# Nanobody variants against the PB1 domain of potato JOKA2

Target, the JOKA2 PB1 domain from Solanum tuberosum: SIVIKVKYEETLRRFNACVINEKLDLDIGGLRDKIIQLFNFAHDAELTLTYIDEDGDVVTLVDDEDLQDVMRQDLNPLRISARLN

Starting nanobody, numbered sequentially along the chain: DVQLVESGGGLVQPGGSLRLSCAASGFVSDIYVEGWFRQAPGKEREFIGAIYLLSGIIYYAVSEKGRFTISRDNSKNTLYLQMNSLRPEDTAVYYCAARDSIFGSVRAAESMAYWGQGTLVTVSS

All structures and binding outcomes here were computed, and none was measured.

## CDR1 and CDR2

The first variant carried V28T in CDR1. The starting nanobody had no reliable pose from which to read contacts for V28. When V28T was modeled, the complex was essentially unaffected, and the start remained the incumbent. T28 made no lasting contact with the target.

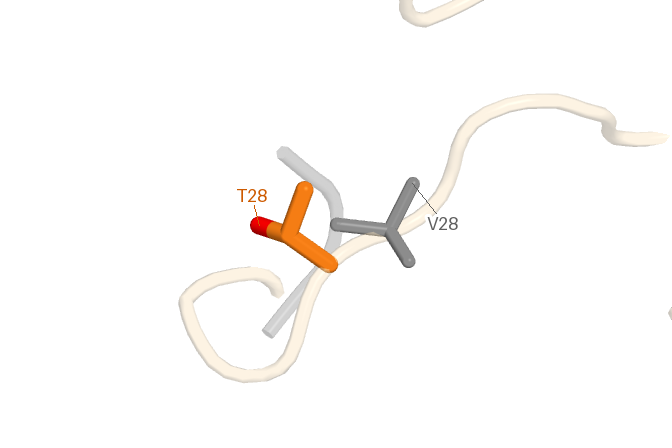
V28T, with the old side chain gray and the new one orange; target residues, blue in these close-ups, are too distant to appear here. Throughout, dashed lines are the polar contacts of just the one model drawn; the text goes by what most predictions agree on, which may be fewer bonds.

Next came L54I in CDR2, again with the old contacts unknown. Under L54I, predicted binding was far better, and this variant became the incumbent. I54 packed against target D33, I36 and H43, with a backbone hydrogen bond to H43. Its branched hydrocarbon probably helped seat CDR2 between the target's helix and neighboring loop, though the contacts did not explain its advantage over leucine.

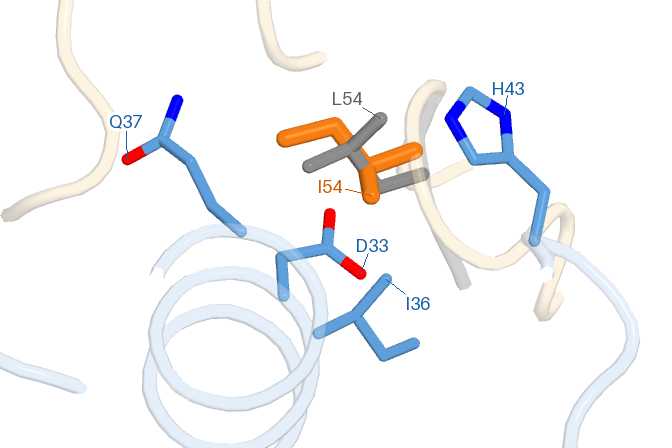
L54I with target D33, I36, Q37 and H43.

Y52L and I54H changed CDR2 together. Y52 had hydrogen-bonded to target D27 and rested on D27 and G29, while I54 lay against D33, I36 and H43. Predicted affinity went down sharply, and the pair was dropped. No dependable pose remained. Losing the tyrosine hydroxyl or introducing a polar ring at 54 could each have been responsible.

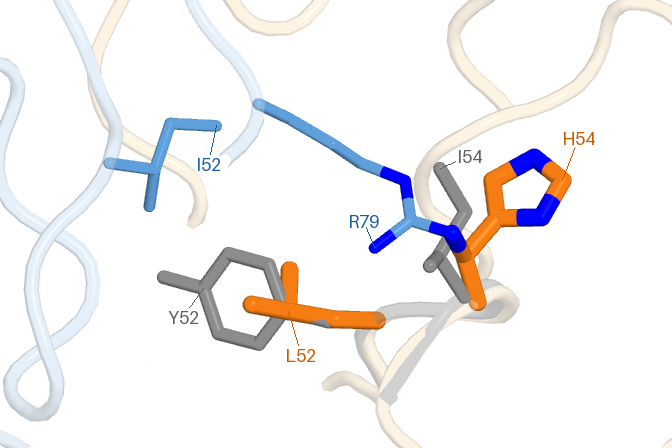
I54H and Y52L, with the old binder laid onto the new pose and target I52 and R79 drawn.

## CDR2 and CDR3 around the target helix

I54K replaced the same helix contact, while G104L changed a CDR3 glycine whose backbone hydrogen-bonded to that of target D25. Carrying both, the binder was expected to attach far less firmly, so the incumbent stayed. Its placement became uncertain. Charge at a packing position may have been costly, or leucine may have hindered the close backbone approach.

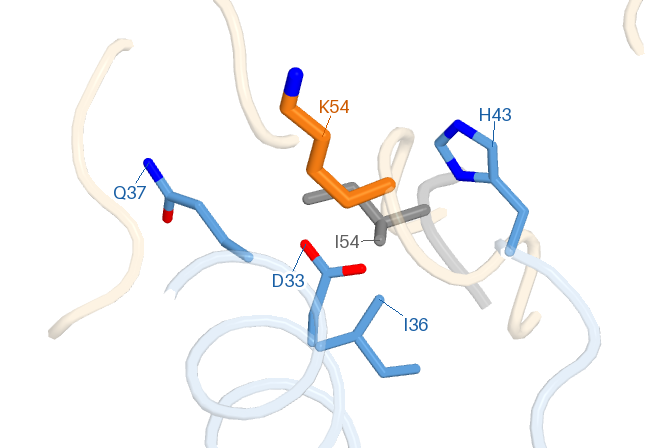
I54K with target D33, I36, Q37 and H43.

Y52N removed the ring lying on target D27 and G29, and R99G removed a CDR3 side chain that only grazed D27. When the pair was modeled, the complex was greatly destabilized, and neither was kept. New contacts could not be assigned. Asparagine was plausibly too short to replace tyrosine, although glycine could also have loosened CDR3.

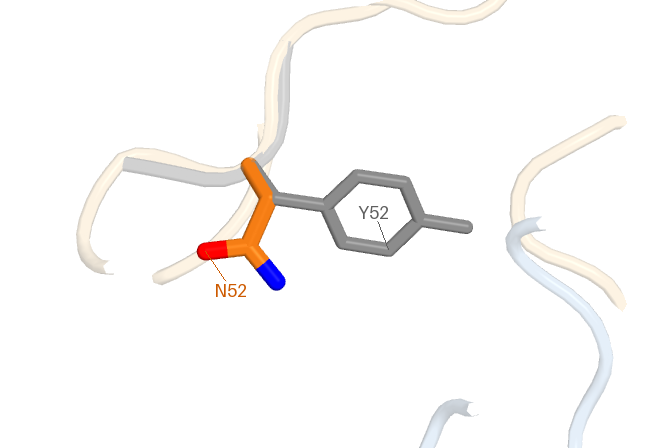
Y52N, with the old binder laid onto the new pose and no target residue near enough to draw.

R99N and I102T both lay in CDR3, where R99 had brushed target D27 and I102 had packed on helix residues G30, D33 and K34. Under these substitutions, predicted binding was far worse, and the incumbent stood. The pose was unresolved. Threonine perhaps offered the helix too little nonpolar surface, but its effect was not separated from that of R99N.

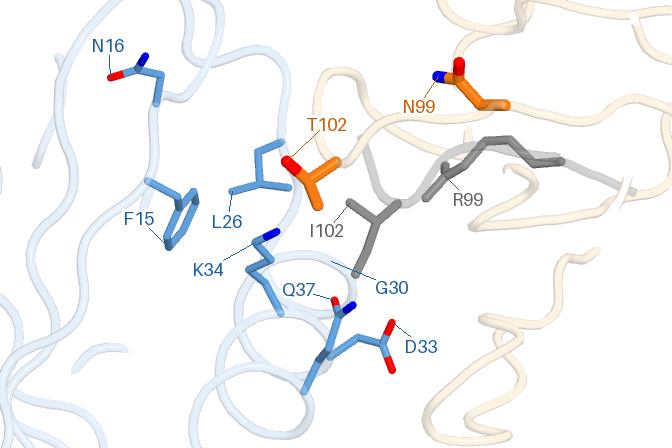
I102T and R99N with target residues including G30, D33, K34 and Q37.

I54N alone put a small amide where isoleucine had met target D33, I36 and H43. Computed affinity fell steeply, and I54 was retained. The variant had no well-defined pose, suggesting that this position needed nonpolar packing despite its polar neighbors.

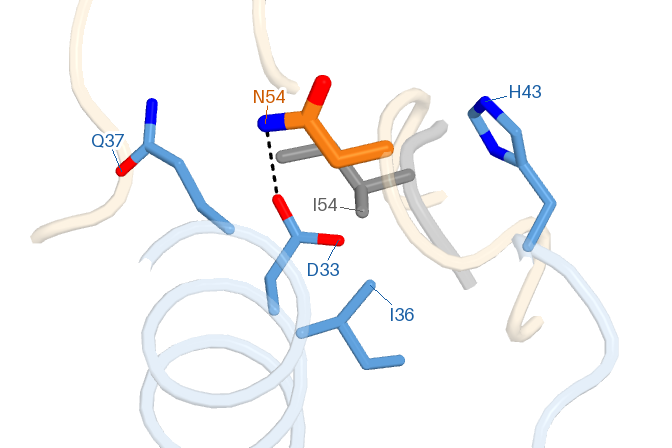
I54N with target D33, I36, Q37 and H43.

I54Y exchanged the same isoleucine, with the same contacts, for a large aromatic residue. Carrying I54Y, the binder was predicted to attach much less firmly, and the variant was set aside. Again no trustworthy pose emerged. The rigid ring may have been too bulky for a site suited to an aliphatic chain.

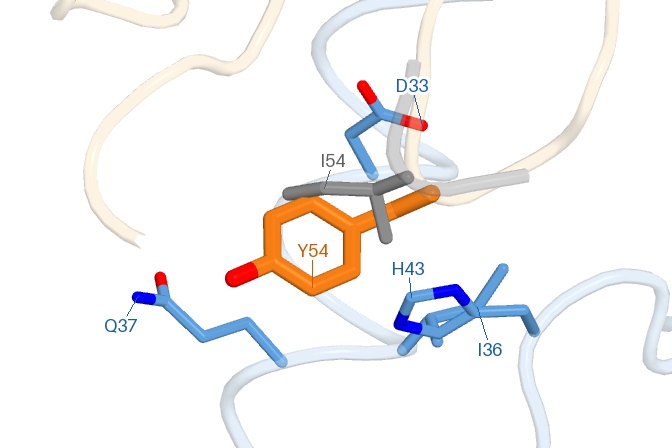
I54Y with target D33, I36, Q37 and H43.

I102F and A108Y followed in CDR3. I102 had rested on target G30, D33 and K34, whereas A108 had no consistent partner. When both were modeled, the complex was stabilized, giving a new incumbent. F102 covered target D33, K34 and Q37, and Y108 made no persistent contact. Binder Y52 also gained packing on target G30, and I54 a backbone hydrogen bond to D33. A broad ring lying across the helix side chains was the likelier explanation, though neither substitution was tested alone.

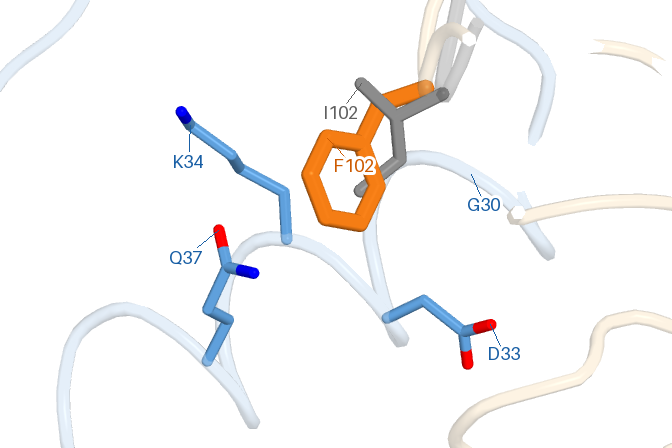
I102F with target G30, D33, K34 and Q37.

## The target loop at D25 to D27 and the binder's periphery

The next variant combined I54L with S105L in CDR3. I54 had packed on target D33, I36 and H43, with backbone hydrogen bonds to D33 and H43, while S105 had only skimmed D25 and D27. Under this pair, modeled binding was better, and both entered the incumbent. L54 packed on target D33, Q37 and H43, keeping only the D33 hydrogen bond, and L105 lay against L26 and D27. The added loop packing may have supplied the gain, but it was not isolated. Leucine, the starting residue at 54, was evidently acceptable in this background.

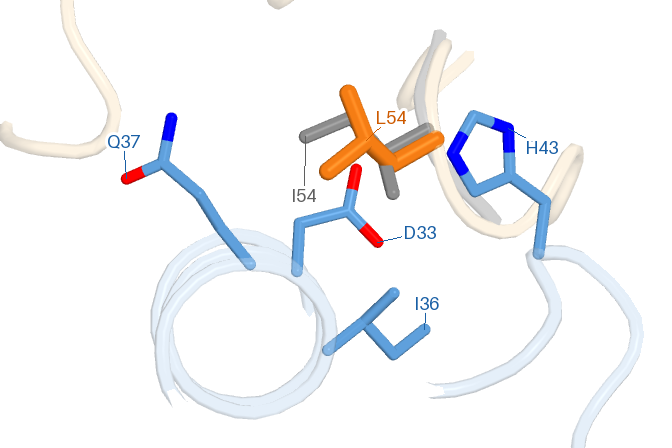
I54L with target D33, I36, Q37 and H43.

S29D in CDR1 and M112Y in CDR3 replaced residues with no regular target contact. Predicted affinity went down slightly, and neither was retained. The new residues also stayed out of the interface. Elsewhere, binder R99 gained a salt bridge to target D27 and binder Y108 a hydrogen bond to K23, which left the small decline unexplained.

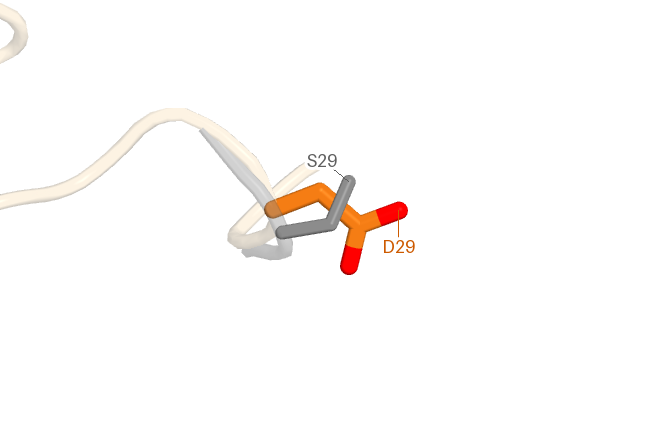
S29D, with no target residue close enough to draw.

L105N replaced the leucine resting on target L26 and D27. Carrying it, the binder was expected to attach less firmly, so L105 stayed. N105 made only glancing contact with target D25 and D27. Since the two side chains are similar in size, the loss pointed to hydrophobic packing as leucine's contribution.

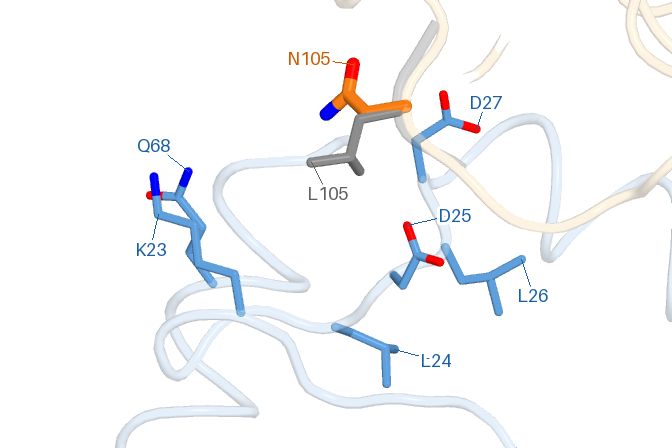
L105N with target K23 through D27 and Q68.

## Side chains and backbone bonds in CDR2 and CDR3

S55H changed a CDR2 serine that held target D33 through side-chain and backbone hydrogen bonds. When S55H was modeled, the complex was strongly destabilized, and serine was kept. H55 preserved both bonds, added one to the backbone of target G29, and packed on R32 and D33. Binder Y59, R99 and Y108 gained interactions with target G29, D27 and K23, respectively. However, Y52 lost its packing on target G30, and L54 its backbone bond to D33. The larger ring may have shifted CDR2 at a cost the added contacts could not repay.

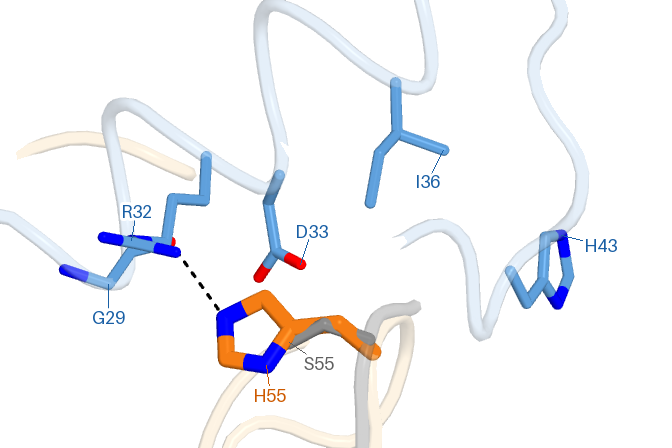
S55H with target G29, R32, D33, I36 and H43.

L105R and A109P came together in CDR3, where L105 had packed on target L26 and D27 and A109 had no stable contact. Under these substitutions, computed binding was worse, and the incumbent held. R105 lay against target D25 and Q68 and formed a salt bridge with D64, but sat near the positive K23. P109 remained unengaged. Lost leucine packing, charge repulsion or proline's constraint on the loop could have outweighed the bridge.

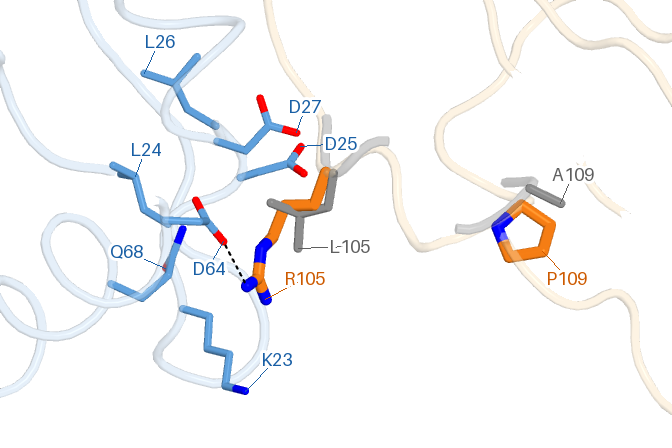
L105R and A109P with target K23 through D27, D64 and Q68.

S55N and L105Y altered the serine bonded to target D33 and the leucine on L26 and D27. Predicted affinity dropped greatly, and both were discarded. The binder could not be placed reliably. Each substitution added bulk at a contact, so crowding at either was plausible.

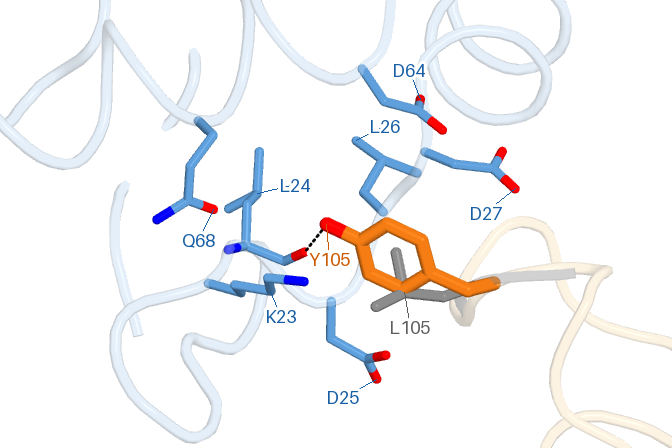
L105Y with target K23 through D27, D64 and Q68.

L53G and I57R both lay in CDR2. L53 had scarcely reached target D33, and I57 had leaned on R32. Carrying the pair, the binder was predicted to attach about as firmly, leaving the incumbent unchanged. G53 made a backbone hydrogen bond to target D33. R57 formed a salt bridge with target E46 while still packing on the like-charged R32. Binder R99 and Y108 again bonded to target D27 and K23. The gains and the repulsion may have roughly canceled.

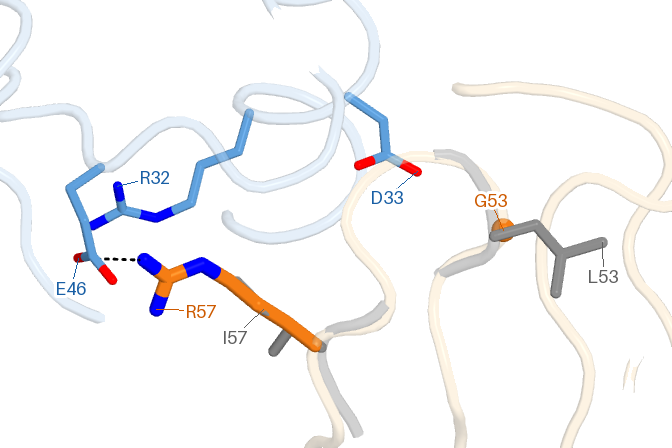
I57R and L53G with target R32, D33 and E46.

F102N and G104N replaced the CDR3 ring on target D33, K34 and Q37 and the glycine paired with the D25 backbone. When they were modeled, the complex was severely destabilized, and neither was carried forward. No credible pose was left. Lost helix packing, lost glycine flexibility or both may have been the cause.

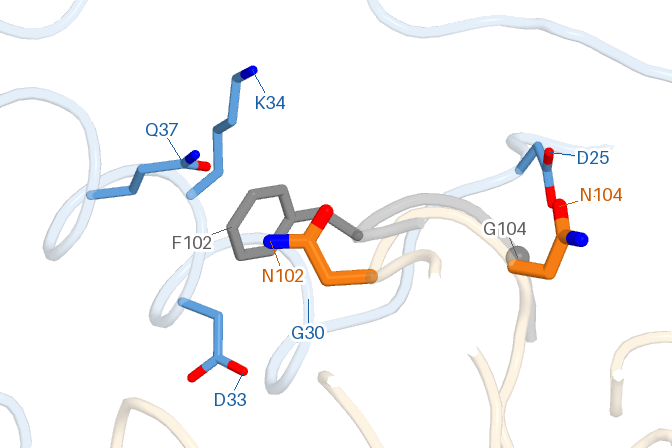
F102N and G104N with target D25, G30, D33, K34 and Q37.

I57D placed an acid where isoleucine had packed on target R32. Under I57D, predicted binding was slightly worse, and I57 stayed. D57 kept the packing and added a salt bridge to R32. Binder S55 also met R32, and the L54 backbone bonded to that of target D44. The cost of stripping water from the charges perhaps exceeded these gains.

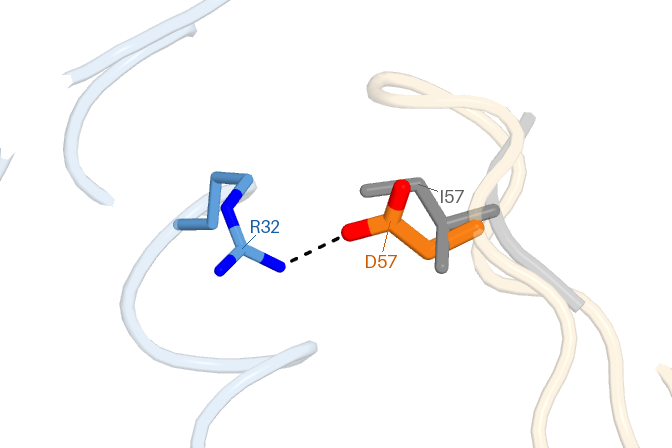
I57D with target R32.

## The whole interface

The best design was the incumbent formed by I54L and S105L, with far better predicted binding than the start and a confidently modeled interface. It differed from the start by I102F, S105L and A108Y, since position 54 had returned to leucine.

Final nanobody: DVQLVESGGGLVQPGGSLRLSCAASGFVSDIYVEGWFRQAPGKEREFIGAIYLLSGIIYYAVSEKGRFTISRDNSKNTLYLQMNSLRPEDTAVYYCAARDSFFGLVRYAESMAYWGQGTLVTVSS

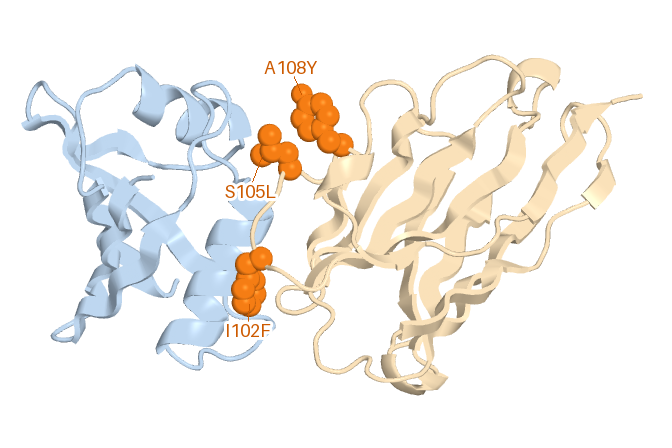
The final complex, with the target pale blue, the binder pale orange and side chains that differ from the start as orange spheres.

The predictions favored a binder that covered both the target helix from G29 to Q37 and the loop from D25 to D27. In CDR2, that meant tyrosine at 52 to pack and hydrogen-bond at target D27, a branched aliphatic residue at 54, and a small serine at 55 bonded to target D33. The choice of isoleucine or leucine at 54 appeared to depend on the background, while position 57, on target R32, was more tolerant.

In CDR3, the favored combination had aromatic F102 on the helix, G104 paired with the target D25 backbone, and hydrophobic L105 on target L26 and D27. Support for the choices at 52, 102 and 104 came only from paired substitutions. Binder F103 packed on target F15, A17 and L26, V106 made a backbone hydrogen bond to D27, and R107 sat near the like-charged K23, but none of these was varied.

The predictions argued against polar, charged or aromatic residues at binder position 54, larger residues at 55, and polar replacements at 102 or 105. Although this target surface carried many charges, variants that traded a nonpolar side chain for a salt bridge gained no predicted affinity.